Side-chain changes in a minibinder against a BrnT family toxin

The binder covers an exposed strand of a bacterial BrnT family toxin, the loop that follows it, and a neighbouring patch at the toxin's C-terminus. All the structures and binding effects described here are computed, and none is measured.

The target sequence is: MKFVWDEHKNQINIKKHGVSFDEAKEVFDGSPLVYFDVDSSLNEDRYIAIGFSGARLLAVAFVNRDAGTTRIISARKALKSEEKRYGRGY

The starting binder, 63 residues long, is: MTVHRKIILTARRIRKKKGIPPEIFYSMKTKKWLVVYNIGDEHFEIELDTDKEVLALLREILQ

The binder's first strand pairs with the target backbone at V34 and F36. Its first helix lies over target F36 and the loop from V38 to D45, while side chains from its sheet reach target R85, R88 and Y90. Each round mutates the current lead, initially this design. Residues belong to the binder unless marked as the target's.

In round 1, R12->V + F25->Y + M28->L + K29->H lowers predicted binding. On the helix, R12 hydrogen-bonds to the backbone of target V38 and S41, which a valine side chain cannot do. Y25 keeps the phenylalanine's partners, L28 shifts its packing from target S31 to V34, and position 29 stays peripheral. The lost hydrogen bonds are the likeliest cost.

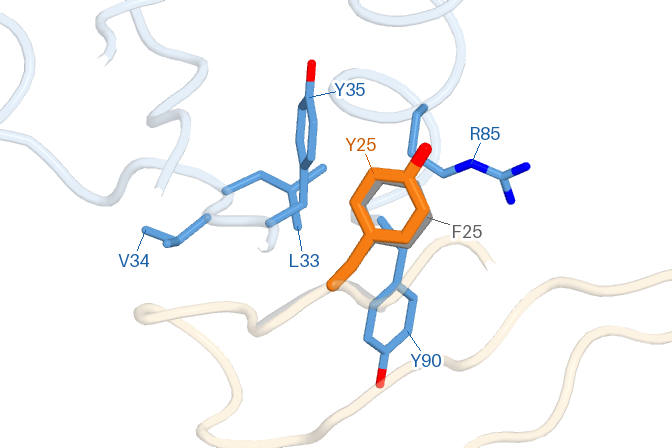
F25->Y beside target L33, Y35 and R85, with the old side chain gray, the new one orange and target residues blue. Throughout, dashed lines are the polar contacts of just the one model drawn; a bond that most other predictions lack is treated as absent in the text.

Given Y26->V + M28->L + L34->I in round 2, the binder is expected to bind far worse. Strand pairing survives, and V26 and L28 both add packing against target V34. I34 still meets target Y90, but S27 loses that ring, and E45 turns to it at the expense of a salt bridge with target R85. That rearrangement may outweigh the added packing.

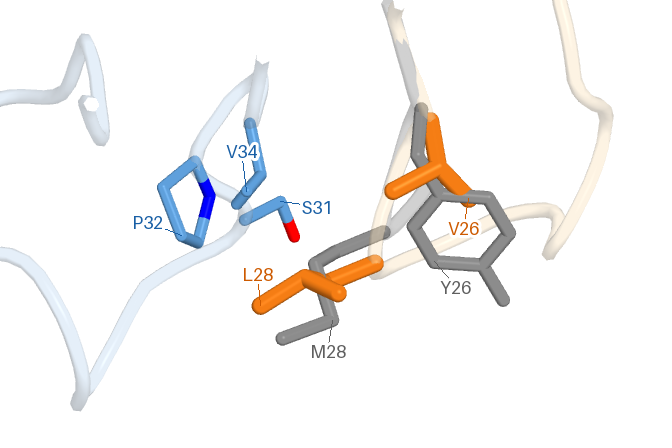
M28->L and Y26->V near target S31, P32 and V34.

Computationally, round 3's I7->Y + I8->H compares very unfavorably with the current lead. Both helix positions keep their partners, including target F36, but R12 lets go of target V38 and E45 loses target R88. Perhaps the bulkier rings shift the helix.

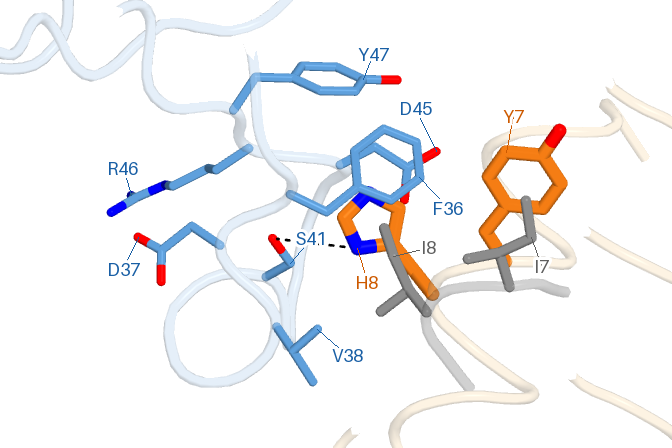
I8->H and I7->Y near target F36, S41 and D45.

In round 4, I8->V + F25->L + S27->M + L34->N sharply lowers predicted binding. The original residues cover target F36, Y35 and Y90 among them, so helix and sheet contacts change together. The mutant cannot be placed reliably on the target, leaving the cause unresolved.

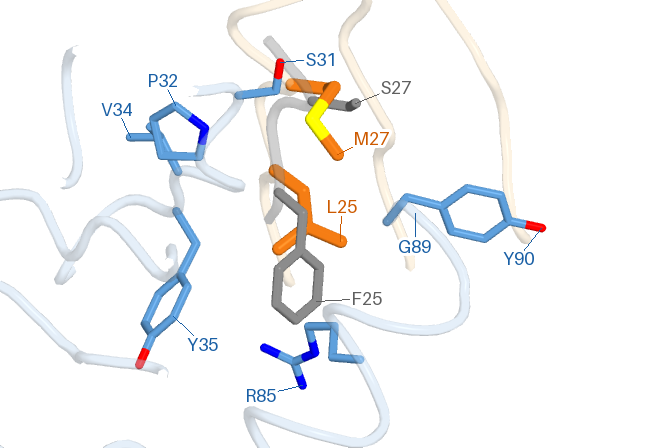
F25->L and S27->M with target Y35, R85 and Y90.

With R5->M + I8->E + F25->I + S27->I in round 5, the binder is expected to bind far worse. The modelled complex is too uncertain to read. On chemistry alone, removing R5's salt bridge to target D45 while putting a carboxylate near that aspartate looks costly.

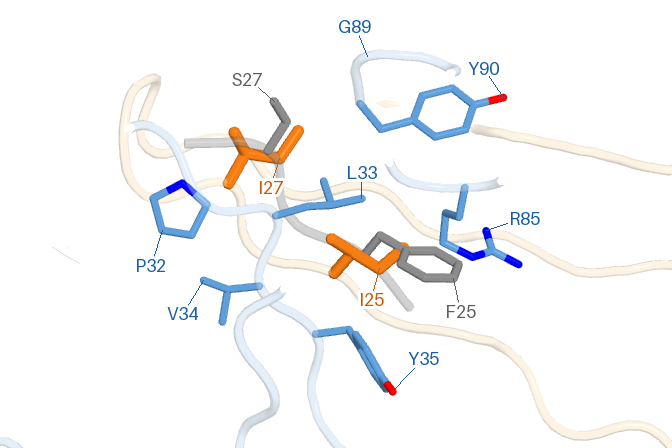
F25->I and S27->I with target L33, Y35 and Y90.

Computationally, round 6's I8->L + F25->W binds far better than the current lead. On the first strand, W25 retains target L33, Y35 and R85, and its larger ring also reaches target Y90. L8 keeps target F36 and D45 and exchanges target S41 for V38. R12 gives up packing on target V38 but gains target L42 and the S40 backbone, and the backbone of W33 bonds to target Y90. The indole plausibly bridges the target's strand and C-terminus, although neither mutation is tested alone. Both are carried forward.

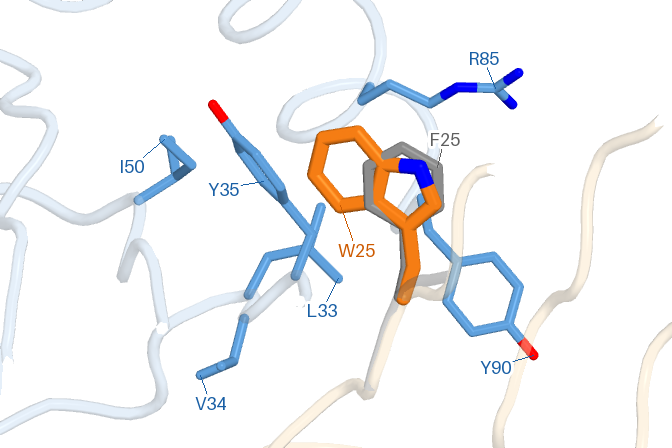
F25->W among target L33, Y35, R85 and Y90.

In round 7, I24->L + K32->R lowers predicted binding. L24 preserves the backbone bond and packing with target F36. On the second strand, lysine rests against target Y90 whereas arginine only grazes it, and H4 loses its hydrogen bond to target Y47. Even conservative swaps appear to disturb the fit.

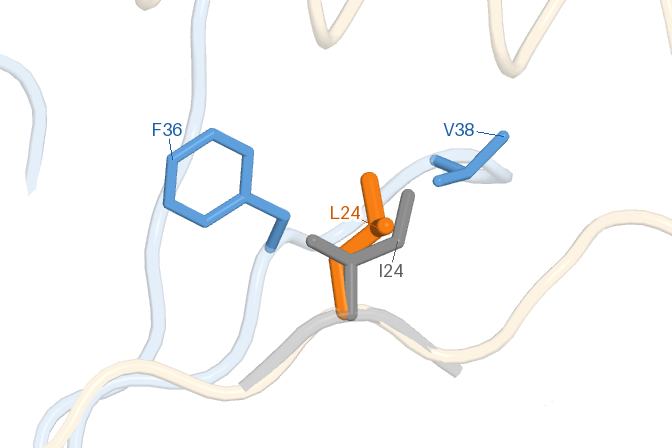
I24->L beside target F36 and V38.

Given I24->M + Y26->F + K32->M + E47->K in round 8, the binder is predicted to bind far worse. Positions 24 and 26 keep their strand pairing, and the losses gather at target Y90. E47, on the third strand, lies against that tyrosine and hydrogen-bonds to it, while lysine does neither. M32 and W25 also fall away from it, suggesting that its enclosure matters.

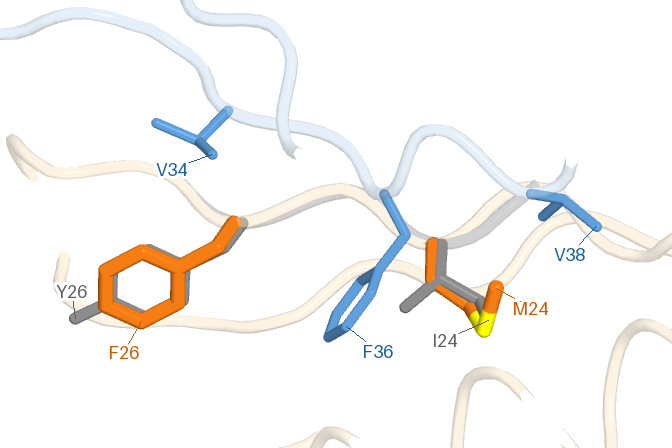
I24->M and Y26->F near target V34, F36 and V38.

In the calculation, round 9's Y26->W + S27->Y + K29->Q compares very poorly with the current lead. W26 adds packing on target V34, Y27 reaches target L33, G89 and the R85 backbone, and Q29 engages target S31 and Y90. Meanwhile W25, W33 and L34 all lose target Y90, so the new contacts may displace more useful ones.

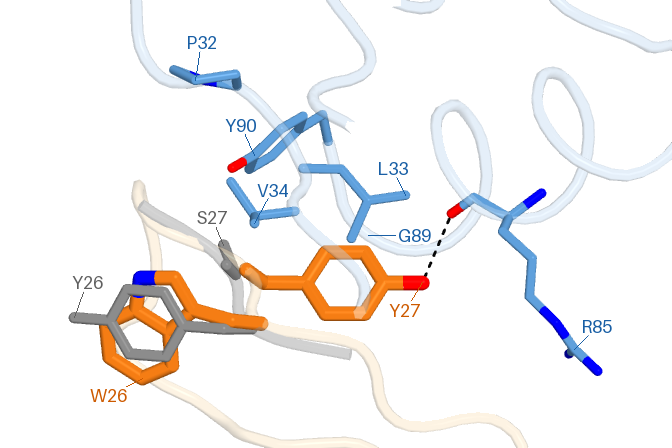
S27->Y and Y26->W near target L33, V34, G89 and Y90.

In round 10, I7->V + R15->N + S27->D + V36->D greatly weakens modelled binding. V7 still touches target F36, but the short, neutral N15 gives up arginine's salt bridge to target D39, and D27 moves from target Y90 to L33. H4, R5 and R12 lose hydrogen bonds too. A new salt bridge from D36 to target R85 apparently cannot compensate.

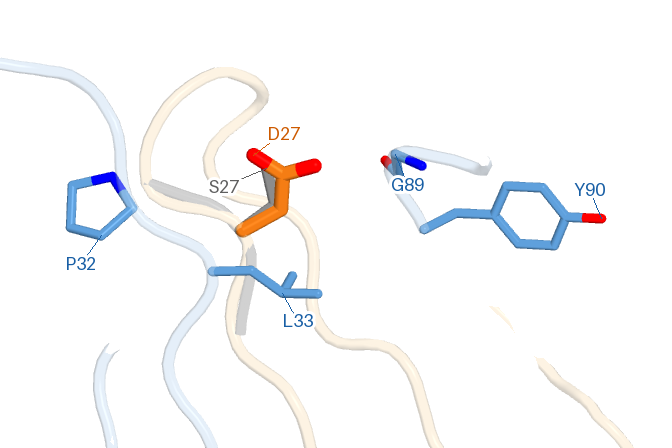
S27->D near target L33, G89 and Y90.

If the binder takes R5->Y + L34->Y + E45->K, as in round 11, it is expected to bind far worse. Y5 lies against target N43 and E44 instead of pairing with target D45. K45 forfeits the salt bridges to target R85 and R88 and, like Y34, rests on target Y90. Losing charge complementarity on both helix and sheet is a reasonable explanation.

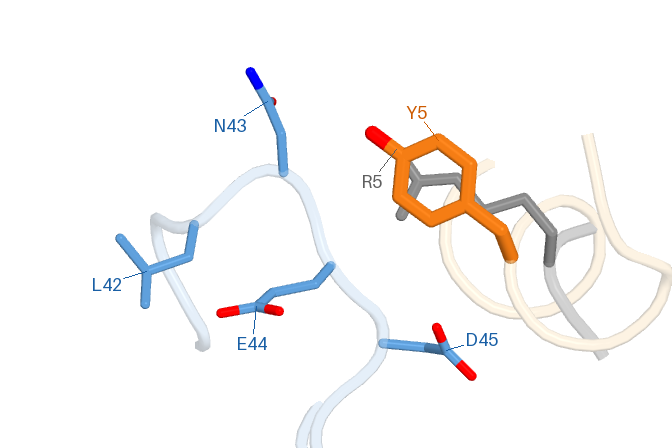
R5->Y beside target L42, N43, E44 and D45.

Computationally, round 12's L8->A + L34->V binds much less well than the current lead. Leucine fills the space among target F36, V38 and D45, which alanine scarcely reaches, and R12 loses target S41 and L42. The valine at 34 keeps target Y90, so I suspect mainly the gap under the helix.

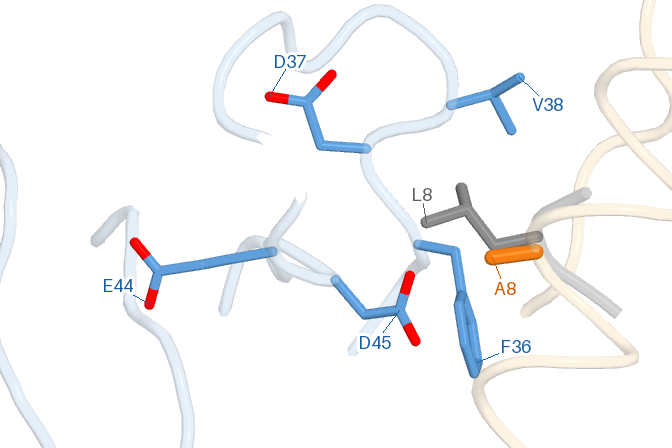
L8->A near target F36, V38 and D45.

In round 13, L8->A + R15->P + S27->T sharply reduces predicted binding. T27 retains target Y90, but A8 holds only target F36, and P15 loses arginine's bonds to target V38 and D39. Proline also lacks the amide hydrogen that a helix needs, which may add to the damage.

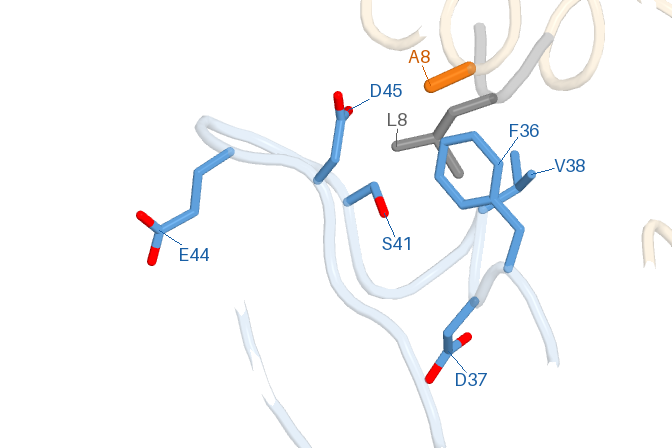
L8->A with target F36, V38, S41 and D45.

Given K6->M + A11->I + R12->Y + K16->E in round 14, the binder is expected to bind better. I11 offers target V38 more hydrophobic surface than alanine does. Y12 keeps hydrogen bonds to the backbone of target V38 and S41 and lays its ring against target V38 and L42. Positions 6 and 16 make no lasting contact. A closer fit to the loop probably outweighs the backbone bonds lost at I24 and W33, and all four mutations join the current lead.

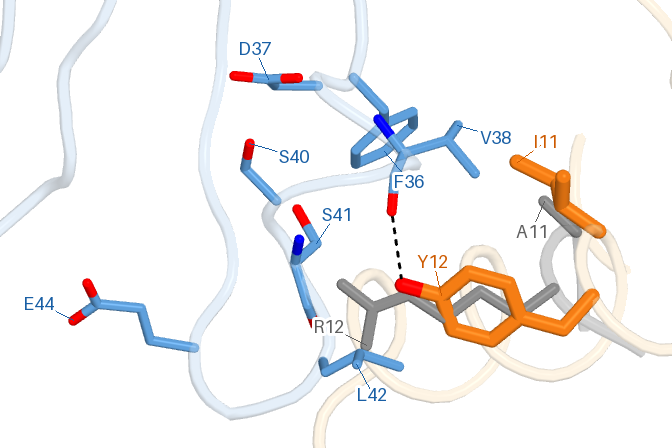
R12->Y and A11->I near target V38, S41 and L42.

Computationally, round 15's W33->T + E47->V falls far below the current lead. W33 reaches from the second strand to target F36, and threonine loses that contact. V47 still touches target Y90 but cannot hydrogen-bond to it. Helix contacts also rearrange, so the tryptophan may help seat the helix.

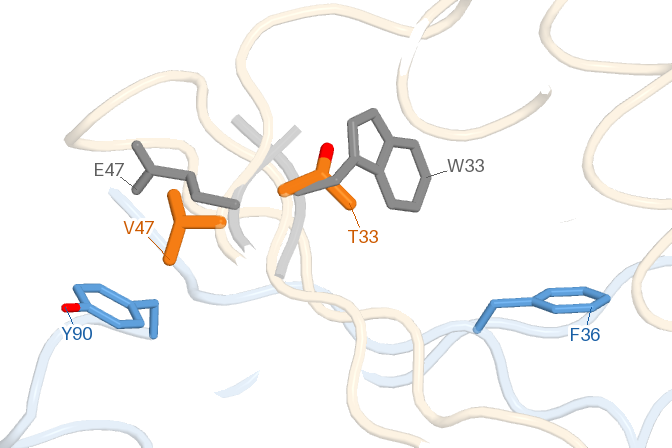
E47->V and W33->T with target F36 and Y90.

In round 16, L8->I + R15->Y + E23->W + S27->E greatly lowers predicted binding. No dependable geometry emerges, though the mutations remove the charges that pair R15 with target D39 and E23 with target R85. The starting design accommodates isoleucine at 8, so that reversion is unlikely to be the whole story.

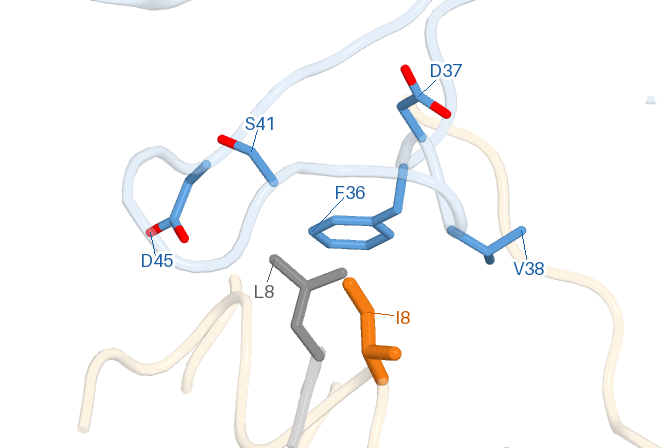
L8->I with target F36, V38, S41 and D45.

With L9->D + P21->Y + S27->N in round 17, the binder is predicted to bind better. Where serine touches only target Y90, N27 also meets target L33 and hydrogen-bonds to the backbone of target G89. I24 regains its backbone bond to target F36, while E23 loses its salt bridge. Asparagine is the most visible explanation, but D9 in the helix and Y21 in a loop, neither in steady contact, could act indirectly. All three are kept.

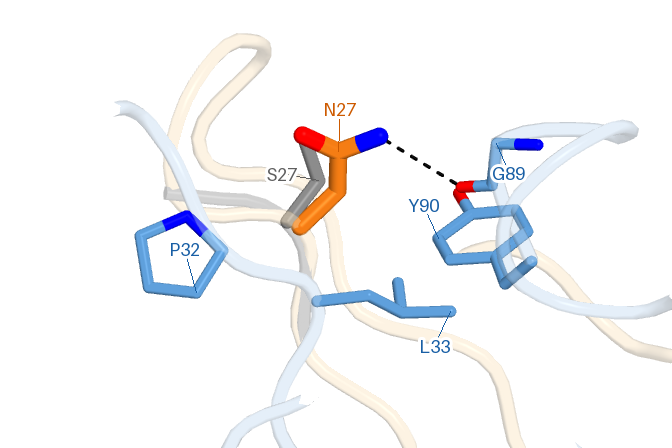
S27->N beside target L33, G89 and Y90.

The best design overall comes from round 17 and carries K6->M + I8->L + L9->D + A11->I + R12->Y + K16->E + P21->Y + F25->W + S27->N. It has a confidently modelled interface and is predicted to bind far better than the start.

Its sequence is: MTVHRMILDTIYRIREKKGIYPEIWYNMKTKKWLVVYNIGDEHFEIELDTDKEVLALLREILQ

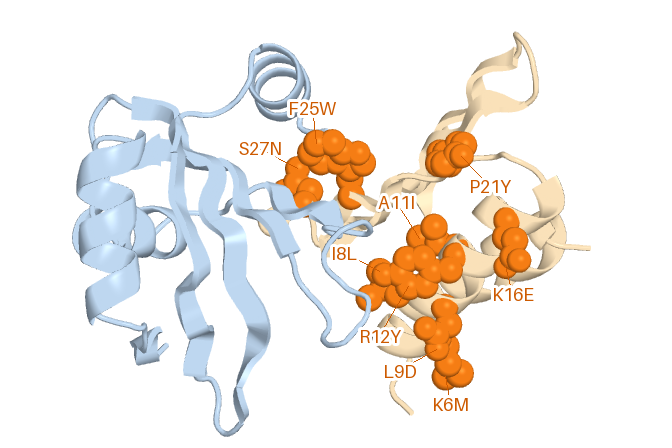
The whole final complex, with the target pale blue, the binder pale orange and side chains that differ from the start as orange spheres.

The predictions favor a binder that pairs its backbone at 24, 26 and 28 with target F36, V34 and P32, and packs closely on either side. Because mutations always come in groups, individual preferences are inferences. On the helix side, they point to hydrophobic cover for target F36 and V38 from I7, L8, I11 and W33, with H4 bonding to target Y47. Position 12 suits a long side chain that can hydrogen-bond to the loop backbone, as arginine and tyrosine do. Arginines at 5 and 15 match target D45 and D39.

On the sheet side, the predictions favor tryptophan at 25, a small neutral polar residue such as asparagine at 27, and glutamate at 45 facing target R85 and R88, with K32, L34 and E47 surrounding target Y90. They argue against shrinking position 8 or making it polar, putting bulk or negative charge at 27, removing the arginines at 5 and 15, reversing the charge at 45 or 47, and adding contacts that push existing partners away from target Y90.